An antibody Fv against SpoVG, mutant by mutant

The starting design is an antibody Fv whose two chains share the work of covering a site on the septation protein SpoVG from unclassified Candidatus Omnitrophota. The light chain lies against a helix near the target's C-terminus and a neighbouring loop and strand, while the heavy chain reaches an acidic loop and the very end of the target.

Target sequence: MLNFTVKRLYRFDGEGSLKAIADVAIGEEFLVKGFRVVEGKKGIFVSGPQQAGNDGKWYPTAYPLNDEIKKELEKVVMEAFGNGE

Starting design: VH: DVQLQESGPSLVKPSQTLSLTCSVTGDSKRKHAWSWIRKFPGNRLEYMGFVYSSGRARYNPSLKSRISITRDTSKNQYYLDLNSVTTEDTATYYCANGLPRYWGQGTLVTVSA VL: DIVLTQSPATLSVTPGNSVSLSCRASQSISFLLHWYQQKSHESPRLLIKYATILNSGIPSRFSGSGSGTDFTLSINSVETEDFGMYFCQQLYQLLSTFGGGTKLEIK

Backbone model:
Amino acid sequence: MLNFTVKRLYRFDGEGSLKAIADVAIGEEFLVKGFRVVEGKKGIFVSGPQQAGNDGKWYPTAYPLNDEIKKELEKVVMEAFGNGE
Amino acid sequence: DVQLQESGPSLVKPSQTLSLTCSVTGDSKRKHAWSWIRKFPGNRLEYMGFVYSSGRARYNPSLKSRISITRDTSKNQYYLDLNSVTTEDTATYYCANGLPRYWGQGTLVTVSA
Amino acid sequence: DIVLTQSPATLSVTPGNSVSLSCRASQSISFLLHWYQQKSHESPRLLIKYATILNSGIPSRFSGSGSGTDFTLSINSVETEDFGMYFCQQLYQLLSTFGGGTKLEIK
């Protein structure tokens, strides 16, 4: 299992849906920036880094390739968000 | 780690405002979101609301017209005001950090004529 | 509001036996559920974070499982210090809610 560590988390206290941005190290050797904690209409979720395309749509730039890793990454980000670190 | 301590009256009359203070010590410099949670007789827990270090707060809709959560960051204190109390507001009141990890010891507030 | 239904309301057990406590959510909350223990005259103690993560300092006989709507707290070989109230909490909404609790008592 890949090891994920949140190296930085920046919180937003405003009324917008974006509640945090997190930078995640993979294996303490590779940093992926721009994971987001988002308050959607139904509840809070984690979204990966994205980049706008020429068509105005957003495309992921880094993402997990299976659901087990996806859930683990999301839990690490949510734990950092919820612990107030 | 942080330590939280609630203070305020243990007895409040109906129709008055219940006012409580949460005093925070220890490693509080991280400016967490601060919550108030109460436990009714019969062991039911209710999340009342929270305040960010910025002063922005969110409230349980069932309490929204009666509740105010504020802070004084220079004193490292957080406040609960609950207006127009009734006997149904009798509960143990906790302040807590975050969503939440750290809890105060709790203070019993009885609303009685 | 997201309603969390805990069952059973009371669970009687002889120390040494294992138990499972249920928390059911009225809608999917993904993995965003915490478990707490509260003993008489004490503040709640966080046991399990995000359905499955054992909080630091909590004995390994506690474990959590589930996602979506059905969640379970398991206690292997219950010890006498484990008796008390157990609550689940959903964190899918920032204004969270708690379950009604399960009282774990000596049989």

All structures and binding changes here are computational predictions, and none has been observed in an experiment. Numbering is sequential along each chain. Antibody residues are labelled heavy or light, and residues without a chain label belong to the target.

Light F31, L32 and Y50 gather around the target's M78, with light T52 and I53 beside K75. Light Y92 lies along K42, G43 and I44, and light L94 rests against E39. Heavy Y52 and R56 meet the loop from D13 to E15, and heavy R58 forms a salt bridge with E39. Each mutant is made from, and compared with, the best design so far, called the parent sequence.

Light Y50→G + Y92→R is predicted to weaken binding greatly. In the parent, light Y50 in CDR-L2 covers M78 and E79, and light Y92 in CDR-L3 covers K42 to I44, with a main-chain hydrogen bond to I44. The mutant cannot be placed reliably on the target. Losing both rings is a plausible cause, though their effects cannot be separated.

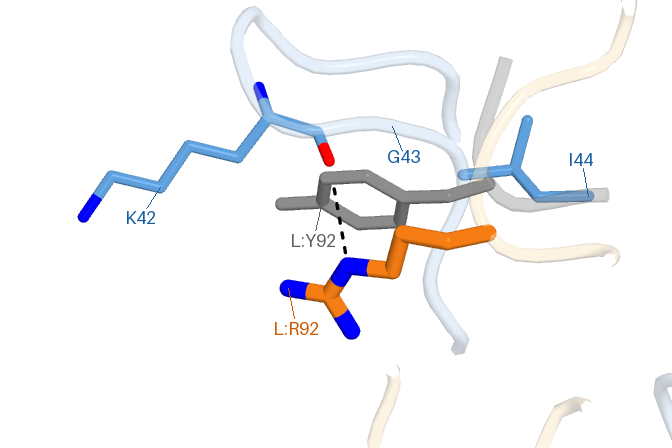
Light Y92→R beside the target's K42, G43 and I44, with the old side chain in gray, the new one in orange and target residues in blue. The close-ups each come from a single predicted structure, whose polar contacts are dashed; the text counts only contacts that most of the models share.

With heavy Y52→F + S54→F + L99→I, predicted binding is sharply reduced. Heavy Y52 in CDR-H2 normally rests against D13, heavy S54 only grazes it, and heavy L99 in CDR-H3 brushes G82. No dependable binding position emerges for the mutant. Two phenylalanines may be poor company for an aspartate, which favors polar partners.

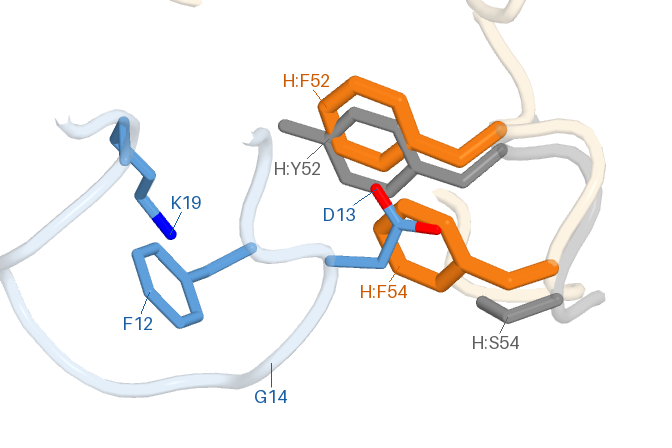
Heavy S54→F and Y52→F, laid onto the parent's pose, near the target's F12, D13, G14 and K19.

Heavy R101→Y ranks far worse. The arginine in CDR-H3 makes only glancing contact with N83 and E85, and the tyrosine makes none that persists. Heavy R56 also loses its hydrogen bond to the D13 backbone. A positive charge may help near the acidic end of the target, but the contacts hardly explain so large a drop.

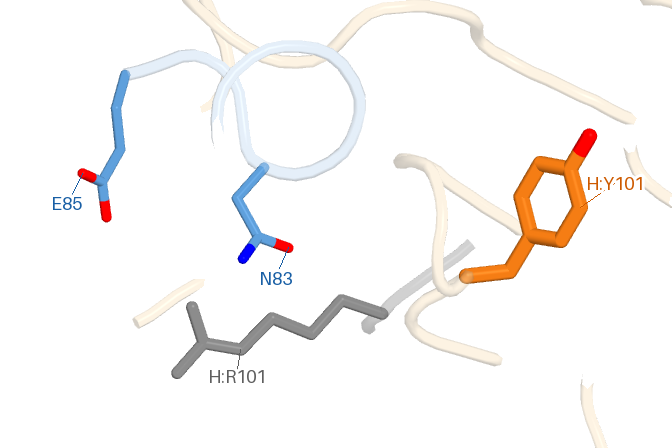
Heavy R101→Y near the target's N83 and E85.

Heavy S54→Y + R56→V is far inferior by the score. Heavy R56 in the parent hydrogen-bonds to the D13 backbone and forms a salt bridge with E15, and a valine side chain can do neither. The tyrosine meanwhile adds bulk where serine just reaches D13. Either could be responsible, and the mutant's placement is too uncertain to say more.

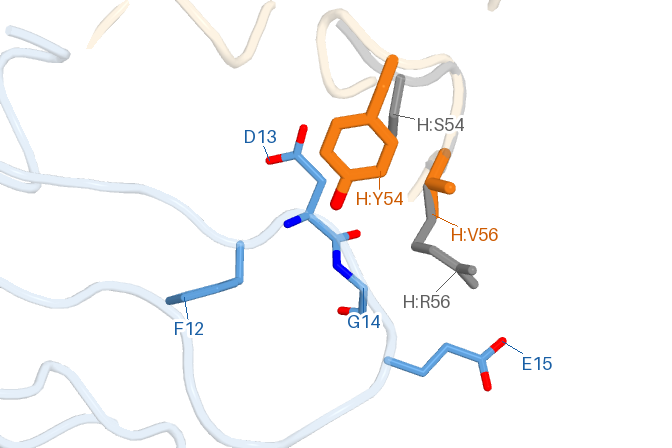
Heavy R56→V and S54→Y, laid onto the parent's pose, beside the target's F12 to E15.

Light T52→D improves predicted binding and becomes the parent sequence. This CDR-L2 position faces K75 on the helix, and the threonine's hydrogen bond to that lysine becomes a salt bridge. Matching the lysine's charge is the likely benefit. Elsewhere, heavy N97 gains a hydrogen bond to the G84 backbone, and light L94 picks up a contact with I44 as light L32 loses one.

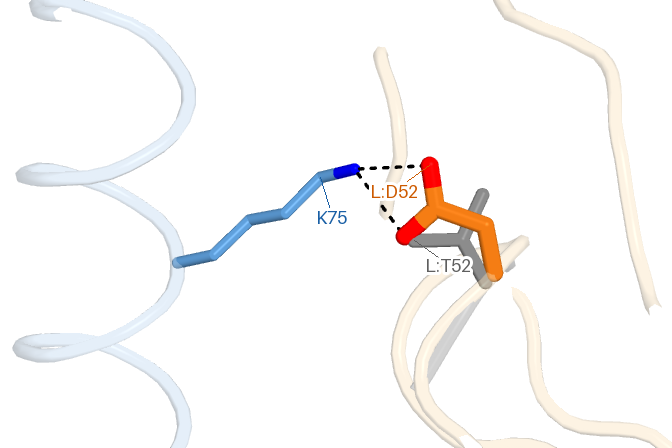
Light T52→D facing the target's K75.

Heavy F50→L + light D52→E + light Y92→N reduces predicted binding severely, and the model finds no convincing fit. The substitutions shrink a side chain at the fringe of N83, lengthen the acid paired with K75, and remove the ring over K42 to I44. Glutamate keeps the charge, so the missing light Y92 is a reasonable suspect, although nothing isolates it.

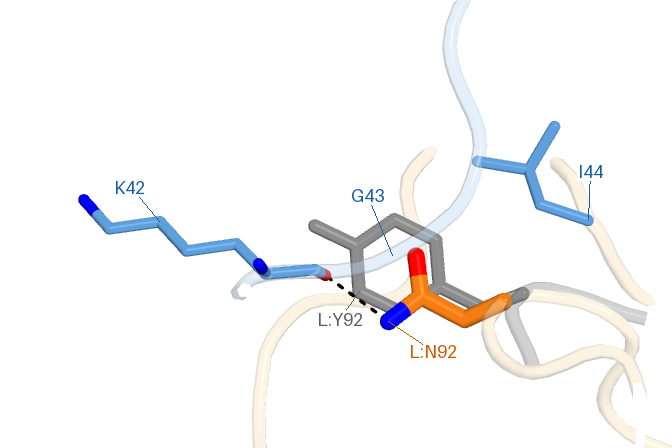
Light Y92→N beside the target's K42, G43 and I44.

For light L94→H, predicted binding falls a long way. The leucine in CDR-L3 fits against E39, I44 and N83, whereas histidine keeps only a faint contact with E39. The bond from heavy N97 to G84 disappears, and heavy R56 ends up near the like charge of K19. The space next to I44 appears to suit a hydrophobic side chain better than a flat, polar ring.

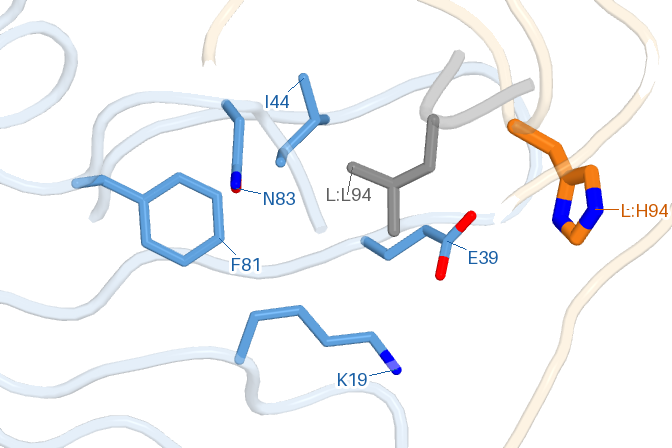
Light L94→H among the target's K19, E39, I44, F81 and N83.

Heavy K31→F + A33→F + L99→F is predicted to strengthen binding, and all three substitutions are carried forward. In CDR-H1, heavy K31 only skims G84 and E85, while its replacement lies against N83. Heavy position 33 trades its main-chain hydrogen bond with G84 for contact with F81 and G82. Heavy F99 extends the leucine's reach to M78 and F81 and makes a backbone hydrogen bond to N83.

Some contacts with G84 are lost, but the rings now cover hydrophobic side chains at the end of the helix. That burial probably drives the gain, which belongs to the three substitutions as a group.

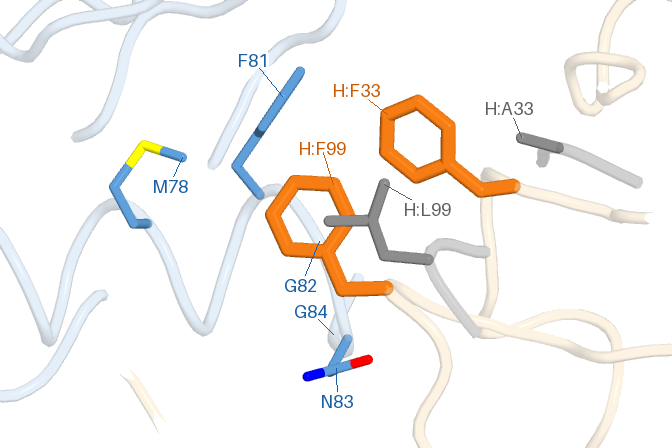
Heavy L99→F and A33→F with the target's M78, F81, G82, N83 and G84.

Heavy S54→T + R56→N leaves predicted binding essentially unchanged, so the parent stays. Threonine keeps the hydrogen bond that serine now makes to D13 and adds some packing. Asparagine holds on to the D13 backbone, giving up the bond to G14 but also the arginine's like-charge encounter with K19. Modest polar side chains seem sufficient here.

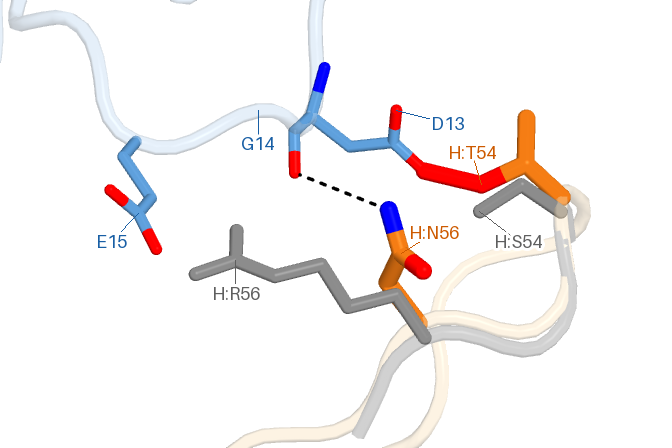
Heavy R56→N and S54→T beside the target's D13, G14 and E15.

Light F31→Y + L32→K + Y92→D ranks much worse. Light Y31 in CDR-L1 gains a hydrogen bond to E74, but the lysine next door abandons the leucine's contacts with I44 and M78, and light D92 scarcely reaches K42 and G43. CDR-H2 also loses contacts with D13. Putting charges where the parent covers hydrophobic surface probably costs more than the new bond returns.

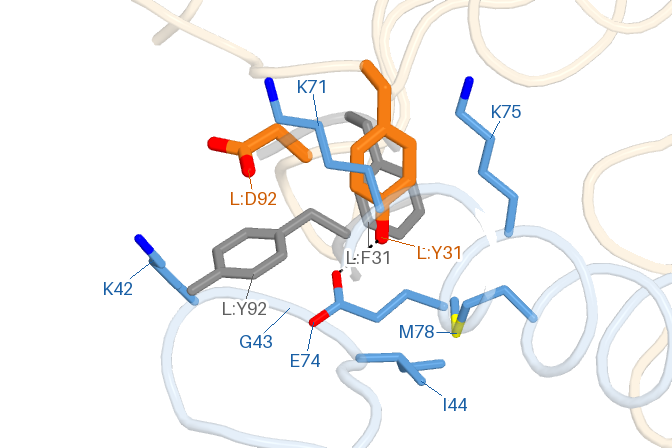
Light F31→Y and Y92→D with the target's K42 to I44, K71, E74, K75 and M78.

Light F31→I + L32→K + Y50→F is also predicted to weaken binding markedly. Light I31 touches K71 and K75, where phenylalanine touches E74 and K75. This time light K32 finds a salt bridge with E74 and a hydrogen bond to the I44 backbone, but it again leaves M78. Light F50 keeps the tyrosine's packing against K75, M78 and E79 without any of its hydrogen bonds, and contacts with D13 are disturbed. A new salt bridge apparently cannot offset these combined losses.

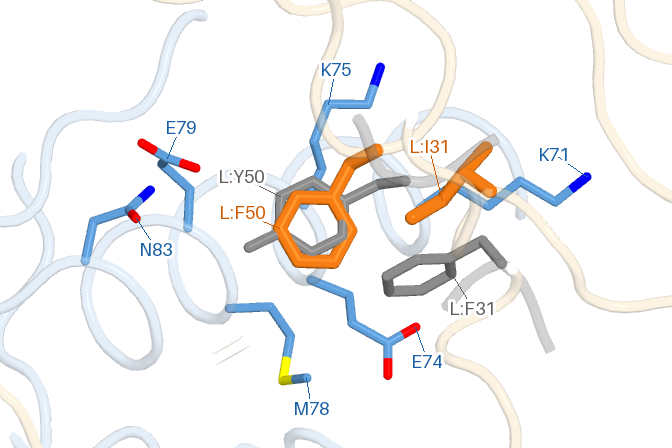
Light Y50→F and F31→I along the target's K71, E74, K75, M78, E79 and N83.

With heavy H32→Y + light I53→T + light Q93→N, predicted binding stays about level and the parent is retained. Heavy Y32 leans on R11 as histidine does, light T53 swaps packing against K75 for a hydrogen bond, and light N93 remains marginal near K42. Light D52 gains a salt bridge with K71 while light Y92 loses packing against I44, so gains and losses may simply cancel.

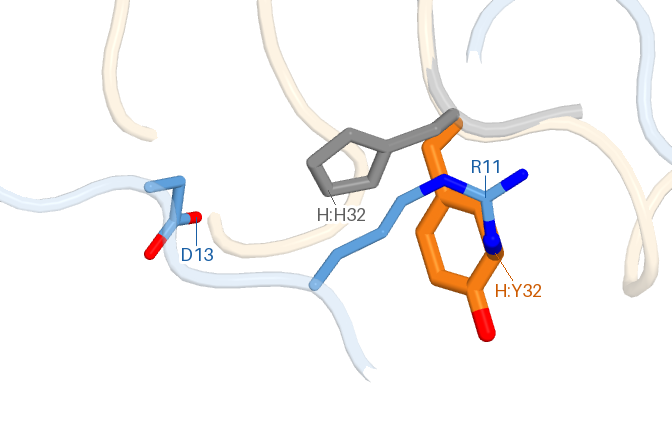
Heavy H32→Y near the target's R11 and D13.

Heavy R30→I + heavy G98→D + light L91→M is inferior by the score. Isoleucine replaces the arginine's hydrogen bond to the N83 backbone with packing against G84 and E85. Heavy D98 reaches G82 and N83 more fully than glycine and bonds to the G84 backbone, while light position 91 stays at the edge of I44. However, heavy F31 loses N83, and heavy F99 loses M78 and its bond to N83. The new contacts may come at the expense of the rings.

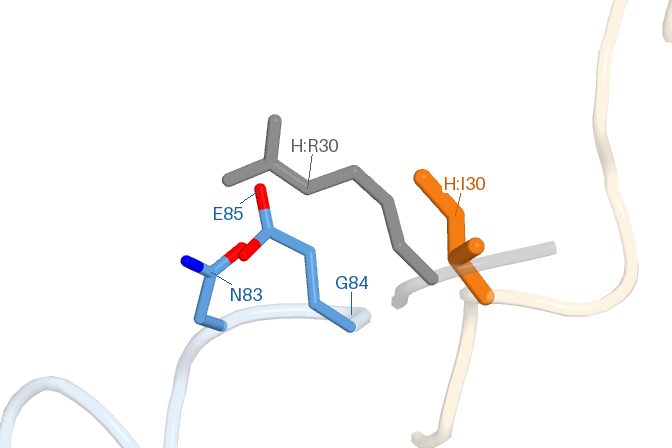
Heavy R30→I beside the target's N83, G84 and E85.

Light I53→Q makes no appreciable difference to predicted binding and is not kept. Glutamine rests against K75 just as isoleucine does, although heavy R30 loses its bond to N83. Together with the earlier threonine, this suggests a tolerant position in CDR-L2.

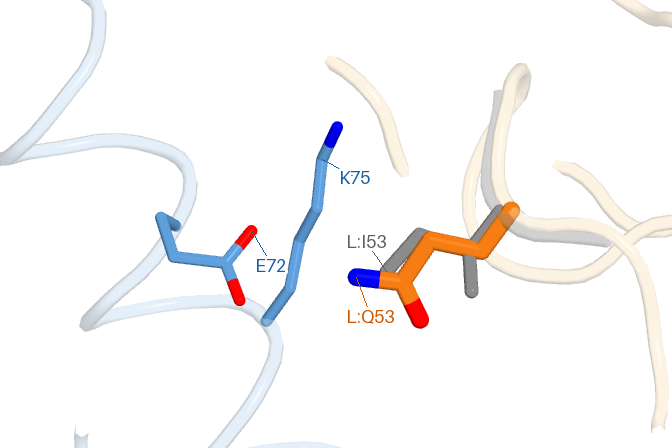
Light I53→Q near the target's E72 and K75.

Heavy R56→Q + light I53→Q ranks about the same as the parent, which remains in place. Light Q53 again sits against K75. Heavy Q56 gives up the arginine's hydrogen bonds to D13 and G14 and only brushes the loop, but it also avoids the like charge of K19. Those hydrogen bonds therefore look dispensable in this parent.

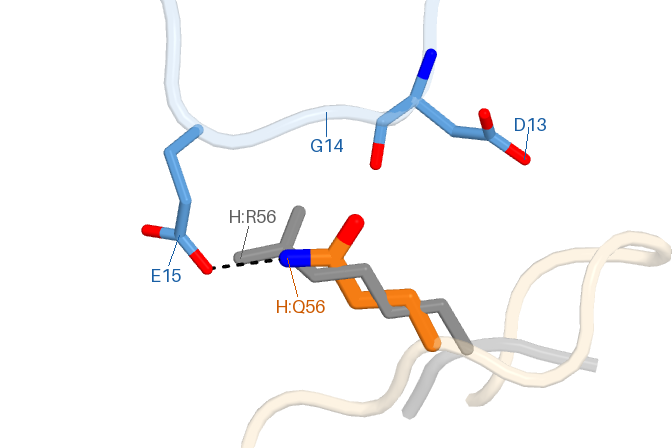
Heavy R56→Q beside the target's D13, G14 and E15.

Light D52→W causes a large reduction in predicted binding. Tryptophan still touches K75, but the salt bridge is gone, and light L94 loses a contact with F81. Set beside the earlier gain from threonine to aspartate, this suggests that charge pairing matters more here than size.

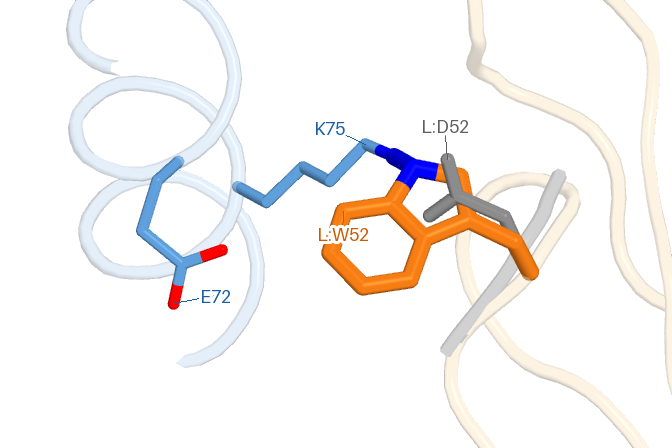
Light D52→W near the target's E72 and K75.

Heavy P100→L + light L32→Y is superior by the score, and both substitutions are kept. Light Y32 preserves the leucine's contacts with I44 and M78 and adds a hydrogen bond to E74. Unlike lysine, it reaches the acid while still covering the hydrophobic patch. Heavy position 100 remains peripheral to N83, but heavy R30, H32 and N97 gain bonds to the target backbone as heavy F99 loses M78 and its bond to N83. The tyrosine offers the more direct explanation, though removing the proline could help by letting CDR-H3 adjust.

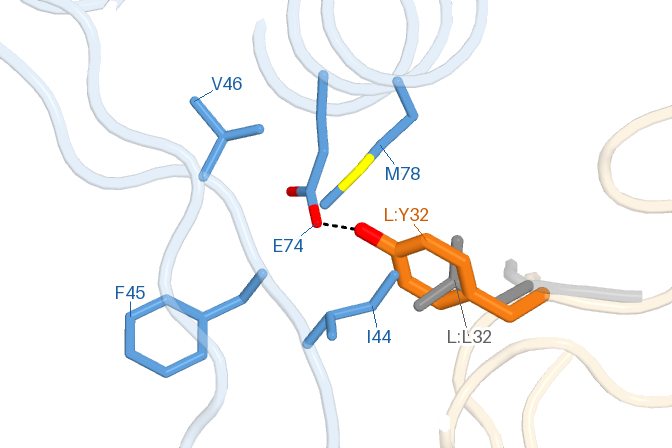
Light L32→Y with the target's I44, F45, V46, E74 and M78.

This mutant is the best design overall. It carries heavy K31→F + A33→F + L99→F + P100→L and light L32→Y + T52→D, ranks far better than the start, and has a confidently predicted interface.

Final design: VH: DVQLQESGPSLVKPSQTLSLTCSVTGDSKRFHFWSWIRKFPGNRLEYMGFVYSSGRARYNPSLKSRISITRDTSKNQYYLDLNSVTTEDTATYYCANGFLRYWGQGTLVTVSA VL: DIVLTQSPATLSVTPGNSVSLSCRASQSISFYLHWYQQKSHESPRLLIKYADILNSGIPSRFSGSGSGTDFTLSINSVETEDFGMYFCQQLYQLLSTFGGGTKLEIK

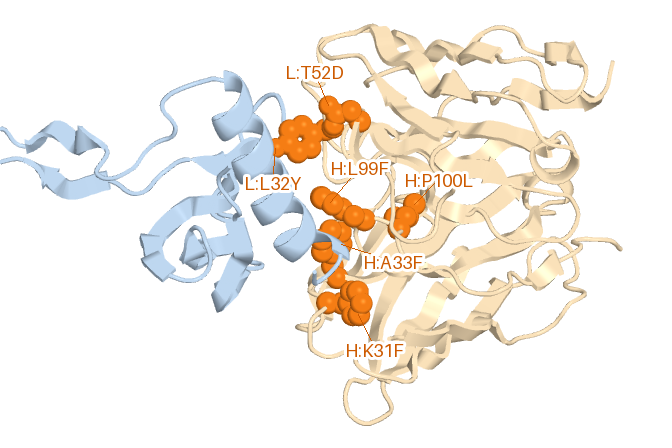
The final complex, with the target in pale blue, the antibody in pale orange and the side chains that differ from the start as orange spheres.

The predictions favor a binder that covers the target's I44, M78 and F81 and pairs with the charges around them. On the light chain, that means aspartate at 52 facing K75, leucine at 94 beside I44, and tyrosines at 32, 50 and 92. Light Y32 and Y50 combine packing against M78 with hydrogen bonds to E74 and E79, while light Y92 lies along K42 to I44. On the heavy chain, phenylalanines at 31, 33 and 99 are favored as a set over F81 to G84, with arginine retained at 101. Light 53 and heavy 56 appear to have room for polar alternatives.

The clearest things to avoid, each tested alone, are tryptophan at light 52, histidine at light 94 and tyrosine at heavy 101. Predicted binding also falls in every mutant that replaces light Y50 or Y92, puts lysine at light 32, or places an aromatic ring at heavy 54, although those substitutions appear only in combinations.